Student: The target is sucrase ferredoxin from Actinomycetes.

Target sequence: MPRCAVTARERGDQLFATAAPGERWLLVEHPGPWPRRAFEASPELTRVAERAVASGFRAVLIRRPGRSPAREVRSYAVVDARPGREGISWGTFTAEAELLDVPLALDPSFSDEPVHLVCAHGRHDTCCAVEGRPVAAALADAYPGRTWECSHVGGDRFSANLVLLPHGLYYGRLDPGAALEVAAAYRAGRVVPSLLRGRSVFAPAVQAAQHYARLESGNDGVDAFGPLGIEALDASTTRVRLEGATVTVRMGWSEPAVLTCAAGGPEVARVFSRVQ

Starting minibinder: MKKEELKKLLDELVEEYELEKNGGSFYDYKDSSLGEVSLKKEDSDDDIWVSVLYQKGKVIVQSSGNGMTKTIESLEELREVFKDYYENYLKKYL

Computed backbone of the complex, before any changes:
């Protein structure tokens, strides 16, 4: 059993305010296998990822859940997760080099229909694969054509991890039932705060402030509490002005622990607390 | 102006230390601007990072793992912080 996700759960590691940054995404279908650095699967994919990153995109490999035979025609997607611009444009390719020329922008006929990315990148982290596959299977059964296994998206110690696009909602510690709950909530315009790591387009302090604003108000709207301004009061204390709330949070460090499988010893993670 | 100098320096540090930017660059909000860029070694988890926050001319550097937080006043000081972080912490992920 993977140690990182089990020990993080046993420690009670803070889940909220942990969504990795991701404002715009490039999704590339590659059935696998995925090497530890996903886009090193080929020289062409390496160049695709380099172009995407240089343009401010997060590049992620995707594949269909379950057994997938190699396909001649593969899918790619361009995602904009920025508030007020949320959308997904799909395309296809046969040769990976074609991706070097695709527009890194939404097509005028883009969709906002939800897409589910479930981390199942075993060469990066075993917990992601073991925990993620049952989650991906359940979501694929409930929502045909909307669910993909994806390469590493960060937060392995919180597996199973799910990203809901186009909003960039990161969820962790999911089992199949919880995954169905958060997917349904998203379609209803809501989040499930107890499982939400954050929204990838916002800074960590904003994610923390939104967590407390939701907890204190009961308002779990997906677009609730948009940030209006941020003020660093000191090196560890930030006042966040949100639509409908002002929340001050303090950044601190967790107790030392082995956080990742690659760690050479105890490390600390960023945590937030509420300041009144 | 100082924001643009910071962006240029971050690009230099990324190249010098073979890092990557982990997600967004600068977050601009309606009533204020806040820059935050996370830099990490490609193989590290999202819990192994250095973030640089820029707000109202102040630069706040935070690094996971070793739990450092510093407020700095010059770009040269930022290079020294990165050098120290790399030599004493990040290097083990190379």
């Amino acid at each position: 059993m993977p140690r990182c996700a089990v020990t993080a759960r046993e420690r009670g590691d803070q889940l909220f305010a942990t969504a990795a940054p991701g404002e715009r995404w490039l999704l590339v279908e590659h059935p696998g296998p995925w090497p530890r650095r996903a886009f090193e699967a080929s020289p062409e994919l390496t160049r695709v990822a380099e172009r995407a990153v240089a343009s401010g995109f997060r590049a992620v490999l995707i594949r269909r859940p379950g057994r997938s035979p190699a396909r001649e025609v593969r899918s790619y997607a361009v995602v904009d997760a920025r508030p007020g611009r949320e959308g997904i444009s799909w395309g296809t390719f046969t040769a990976e080099a074609e991706l070097l020329d695709v527009p890194l922008a939404l097509d005028p006929s883009f969709s906002d229909e939800p897409v589910h990315l479930v981390c199942a990148h075993g060469r990066h982290d075993t917990c992601c694969a073991v925990e993620g596959r049952p989650v991906a299977a359940a979501l694929a059964d409930a929502y045909p054509g909307r669910t993909w296994e994806c390469s590493h998206v960060g937060g392995d110690r919180f597996s199973a991890n799910l990203v809901l696009l186009p909003h960039g909602l990161y969820y962790g510690r999911l089992d199949p039932g919880a995954a169905l709950e958060v997917a349904a909530a998203y379609r209803a315009g809501r989040v499930v705060p107890s499982l939400l790591r954050g929204r990838s387009v916002f800074a960590p302090a904003v994610q923390a402030a939104q967590h407390y604003a939701r907890l204190e108000s009961g308002n779990d709207g997906v677009d609730a509490f948009g940030p209006l301004g941020i003020e660093a009061l000191d090196a560890s204390t930030t006042r966040v002005r949100l639509e409908g709330a002002t929340v001050t949070v303090r950044m601190g460090w967790s107790e030392p622990a082995v956080l990742t499988c690659a760690a050479g010893g105890p490390e600390v993670a960023r945590v937030f607390s509420r300041v009144q | 102006m100082k924001k643009e100098e910071l962006k240029k320096l971050l690009d230099e540090l990324v190249e010098e230390y073979e890092l990557e930017k982990n997600g967004g660059s600068f977050y601009d909000y309606k009533d204020s601007s806040l820059g935050e860029v996370s830099l990490k070694k490609e193989d590290s988890d999202d819990d192994i990072w250095v973030s640089v926050l820029y707000q109202k001319g102040k630069v706040i550097v935070q690094s996971s793992g070793n739990g450092m937080t510093k407020t700095i006043e010059s770009l040269e000081e930022l290079r020294e912080v990165f050098k120290d972080y790399y030599e004493n912490y990040l290097k083990k992920y190379l």

Tutor: Every structure and outcome here is a computed prediction, with no experimental measurement behind it.

Student: Is the binder likely to gain or lose affinity with E4->D/Y29->K/D47->M/G65->S?

Tutor: It is predicted to lose a great deal. In the starting binder, Y29 rests against target residues P227 to I230, D47 forms a salt bridge with target R157, and G65 makes a backbone hydrogen bond with target V268. E4 has no lasting contact. The variant cannot be placed reliably, so its contacts are unknown. Losing the ring, the charge pair or glycine's flexibility could each hurt.

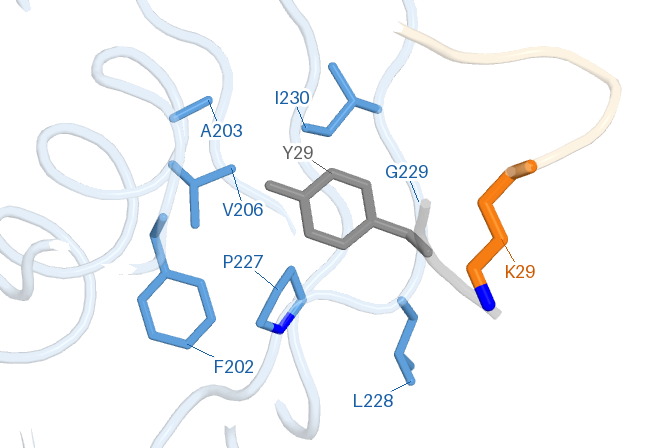
Y29->K laid onto the earlier pose near target P227 to I230, with the old side chain gray, the new one orange and target residues blue. These views use one predicted model apiece and draw its polar contacts as dashes; a bond that most other predictions lack is treated as absent in the text.

Student: What does Y93->V do to the interaction?

Tutor: Nothing notable; the predicted interaction holds. Y93, in the binder's second helix, hydrogen bonds to target E267, whereas valine has no hydroxyl and makes no lasting contact. Other contacts rearrange, with binder S51 gaining a hydrogen bond to target R270, so the lost bond may be minor or compensated.

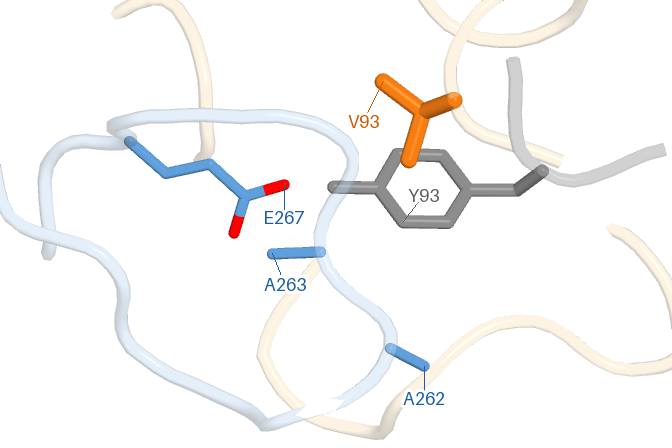
Y93->V with target A262, A263 and E267.

Student: How does binding shift, if at all, with Q62->L?

Tutor: It doesn't shift appreciably in the prediction. On the binder's fourth strand, leucine keeps glutamine's packing against target M251 but gives up its hydrogen bond to target R270. That bond appears dispensable.

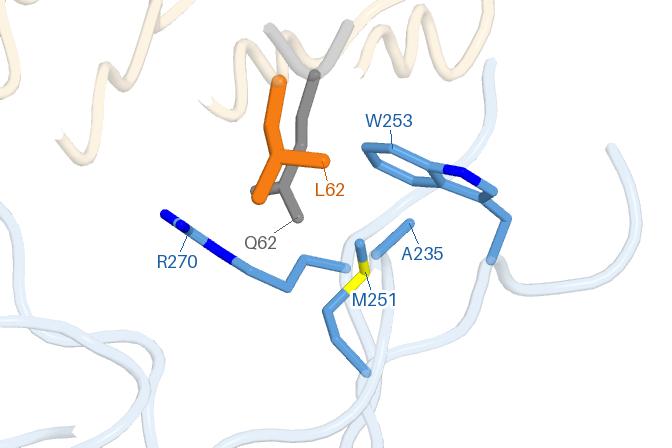
Q62->L with target M251, W253 and R270.

Student: Is binding worse or better with S32->V/I60->L/N66->F/Y89->N?

Tutor: Far worse, as modelled, and no reliable bound arrangement emerges. Binder S32, on the second strand, starts out hydrogen bonded to the backbone of target I230. Binder I60 and N66 only graze the target, and Y89 has no stable contact. Losing serine's hydroxyl is a plausible cause, but this step cannot separate it from the other mutations, which might disturb the fold.

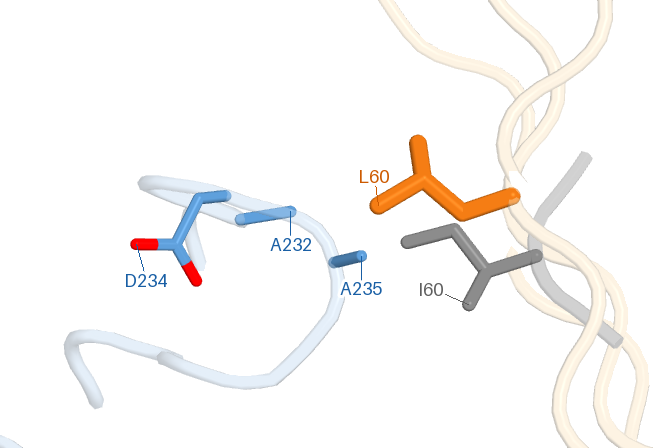
I60->L with target A232, D234 and A235.

Student: Should S51->P gain or lose affinity?

Tutor: It is expected to lose affinity. Both residues merely brush target R270, but position 51 lies in the binder's third strand, where proline removes a backbone hydrogen bond donor and may distort the sheet. That would fit nearby binder W49 losing its packing against target W253.

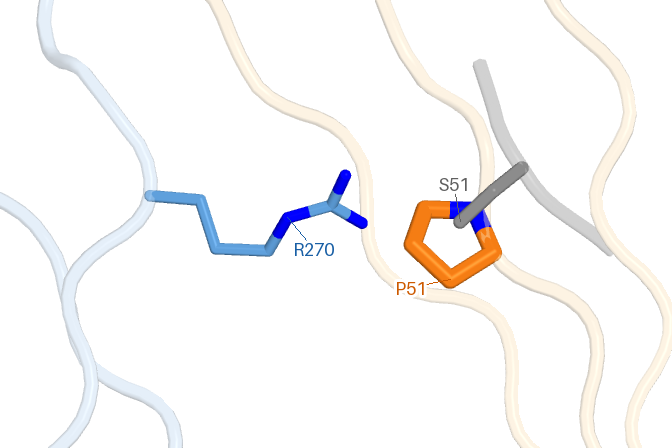
S51->P with target R270.

Student: What happens to the interaction with D46->S?

Tutor: It is predicted to hold. In its binder loop, D46 lies against target G154, hydrogen bonds to the backbone of target G155 and pairs with target R197. Serine keeps none of this, so these contacts seem to offer little net benefit. The starting design is still the current lead.

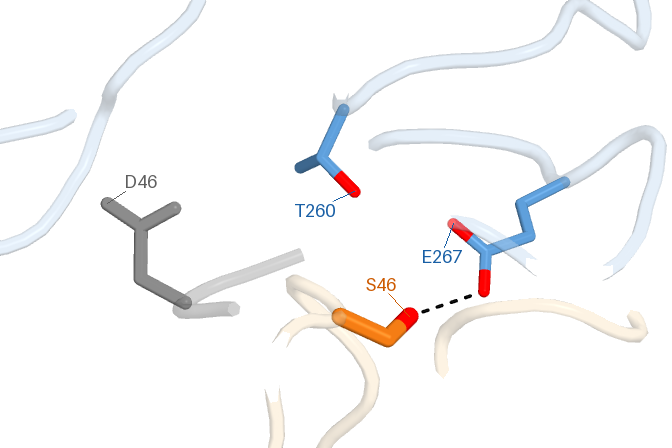
D46->S near target T260 and E267, with the old binder laid onto the new pose.

Student: Does binding shift with I48->H?

Tutor: Predicted binding shifts upward. Isoleucine, on the binder's third strand, hardly reaches target E267, while histidine hydrogen bonds to it. A polar donor probably suits that carboxylate better than a hydrocarbon does, even though binder K92 loses its salt bridge to the same residue. This variant becomes the current lead.

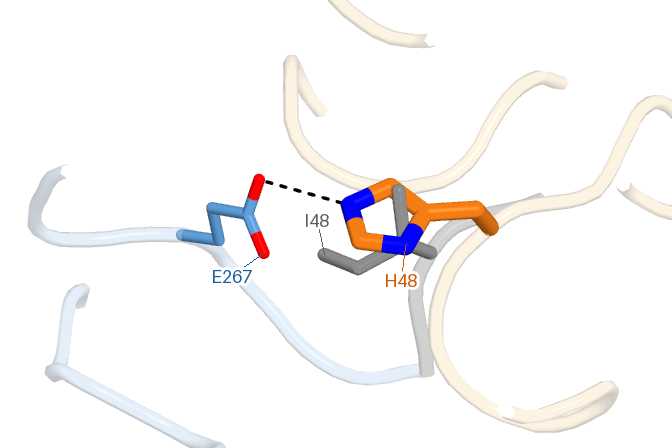
I48->H with target E267.

Student: Is E20->W/N22->S/L53->A/I60->K better or worse for binding?

Tutor: Worse than the current lead, by prediction. Binder loop positions 20 and 22 still touch target V53 and P21, respectively. On the binder's strands, however, alanine loses L53's packing against target A232, and lysine only skims target A235, where I60 sits snugly. Reduced nonpolar contact is a reasonable explanation, though no mutation is isolated.

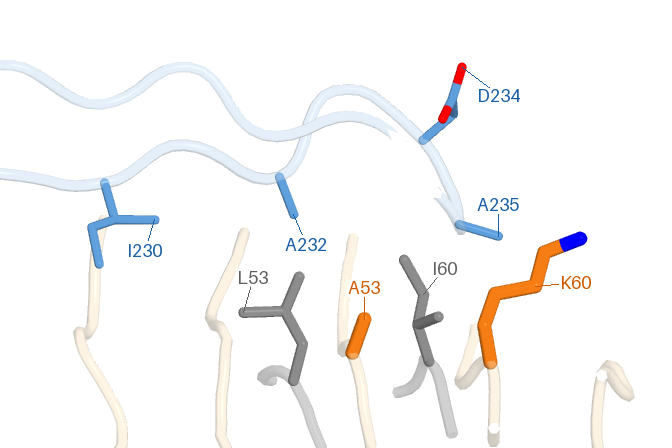
I60->K and L53->A with target I230, A232, D234 and A235.

Student: Is affinity likely to rise or fall with D43->N?

Tutor: Likely neither; computed affinity holds. In the current lead, this loop aspartate has no persistent contact, and asparagine only brushes target R36 and H124. The charge seems to matter little here, and the mutation is not kept.

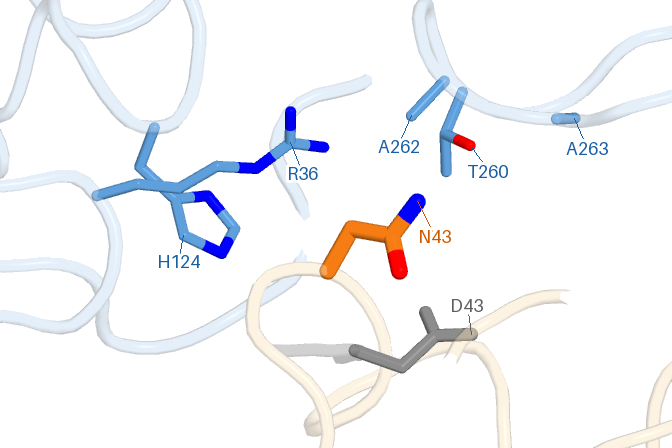
D43->N with target R36 and H124.

Student: What does E20->F/G23->F/Y29->V/M68->R do to the interaction?

Tutor: It loosens the modelled interaction. Y29, on the binder's first strand, covers target G229 and I230, whereas the smaller valine scarcely reaches G229. Binder F20 keeps contact with target V53 and adds G56, while binder positions 23 and 68 stay marginal. Losing the tyrosine ring may be responsible, but again it changes alongside other residues.

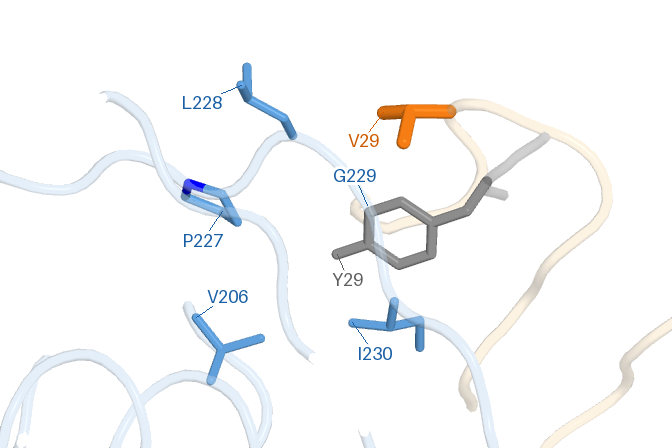
Y29->V with target V206 and P227 to I230.

Student: Which way, if any, does binding move with Y27->A?

Tutor: Predicted binding stays about level. Y27, also on the binder's first strand, lies against target F202 and A203, and alanine loses both contacts. The contacts don't explain why that costs so little. The current lead keeps its tyrosine.

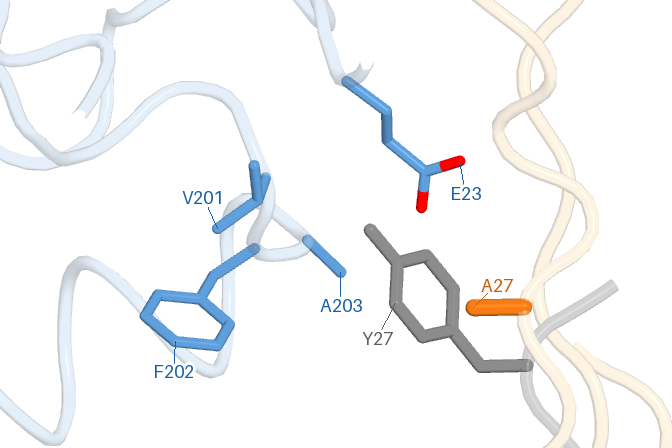
Y27->A with target V201, F202 and A203.

Student: Is binding worse or better with D46->K?

Tutor: Worse, according to the prediction. Lysine gives up aspartate's hydrogen bond to target G155 and salt bridge with target R197, and only grazes target A262. Serine loses those bonds without penalty, so the likelier trouble is lysine itself, perhaps its positive charge in a loop that otherwise approaches an arginine.

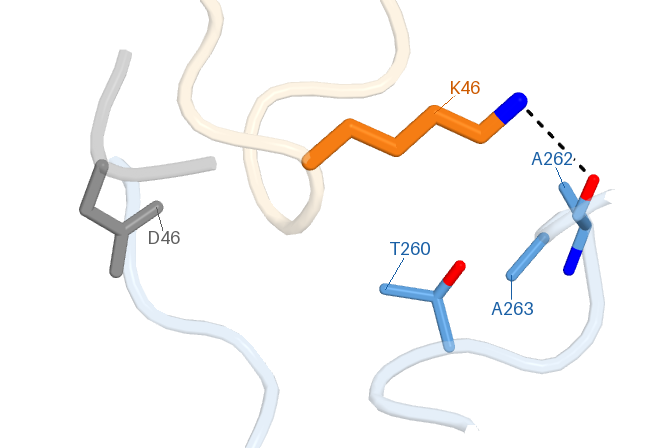
D46->K near target T260, A262 and A263, with the old binder laid onto the new pose.

Student: Would G24->N/S44->A/W49->F/S63->T gain or lose affinity?

Tutor: It is predicted to gain affinity. On the binder's third strand, phenylalanine packs against target W253 and R270 as tryptophan does, and the other mutated positions make faint contact at most. Elsewhere, binder L34 gains packing with target A203, and binder D45 with target T260. The smaller ring might let the binder settle better, or threonine might steady the fourth strand, but neither can be singled out. All four mutations join I48->H in the current lead.

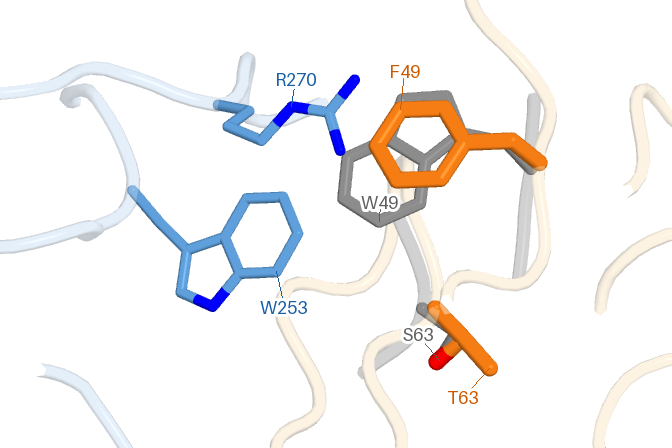
W49->F and S63->T with target W253 and R270.

Student: How does D46->Q affect the interaction?

Tutor: Hardly at all in the prediction. In this lead, binder D46 rests against target G154, while glutamine lightly touches target L259 and R270. Another neutral residue is tolerated, which supports the idea that lysine's charge is the problem. The current lead retains D46.

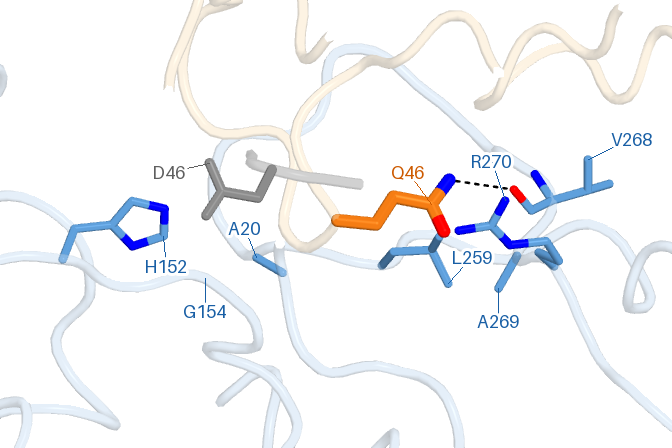
D46->Q with target G154, L259 and R270.

Student: How does binding shift, if at all, with S33->A?

Tutor: Computed binding shifts upward. Neither residue at this second-strand position makes lasting contact with the target, so direct contacts don't explain the gain. Binder Y93 newly packs against target G264, which may reflect a small change in fold or seating. The mutation is carried into the current lead.

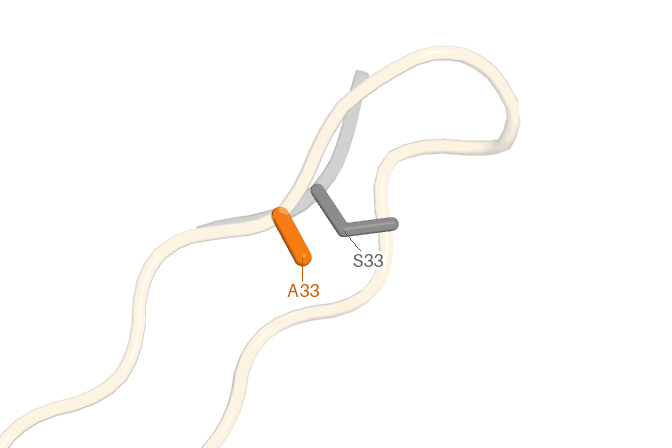
S33->A, with no target residue close enough to be drawn.

Student: Is binding better or worse with E36->L/D43->S/F49->I/Y89->F?

Tutor: It is predicted to be worse. On the binder's second strand, leucine trades E36's salt bridge with target R270 for packing against target P21 and P204. Isoleucine barely reaches that arginine, against which binder F49 lies. In the binder's second helix, phenylalanine still touches target E267 but lacks Y89's hydrogen bond, and in the loop S43 only skims target H152. Poorer partners for the two charged target residues may explain the loss, though the effects cannot be separated.

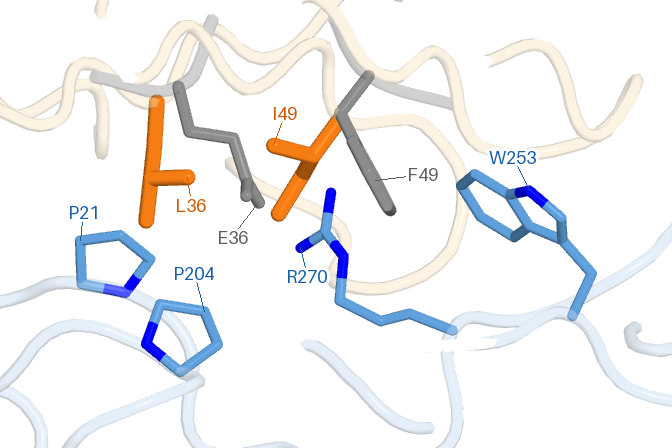
E36->L and F49->I with target P21, P204, W253 and R270.

Student: Which design comes out best overall?

Tutor: The one carrying G24->N/S33->A/S44->A/I48->H/W49->F/S63->T. It is predicted to bind far better than the start, with a confidently modelled interface.

Final sequence: MKKEELKKLLDELVEEYELEKNGNSFYDYKDSALGEVSLKKEDADDDHFVSVLYQKGKVIVQTSGNGMTKTIESLEELREVFKDYYENYLKKYL

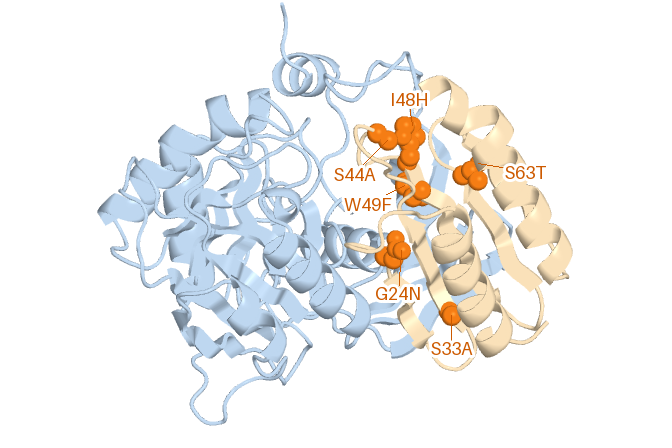
The final complex, with the target pale blue, the binder pale orange and side chains that differ from the start as orange spheres.

Student: So what does this target want from a binder?

Tutor: The predictions favor a hydrogen bonding partner for target E267. Histidine at binder position 48 has the clearest support, and binder Y89 also bonds there. Target R270 is met by the binder's acidic E36 and an aromatic ring at 49. Along target P227 to A235, the binder packs with Y29, L34, L53 and I60, while its S32 and Q55 hydrogen bond to the backbone. Apart from H48, these preferences rest on modelled contacts or grouped mutations. Alanine at binder position 33 is favored too, without a direct contact.

The predictions disfavor proline at binder position 51 and lysine at 46, although serine and glutamine are tolerated at 46. They also disfavor combinations that strip packing from binder positions 29, 53 and 60, or remove polar groups at 32, 36 and 89. Binder Y27, Q62 and Y93 each accept the replacement tried, so a visible contact is not always a needed one.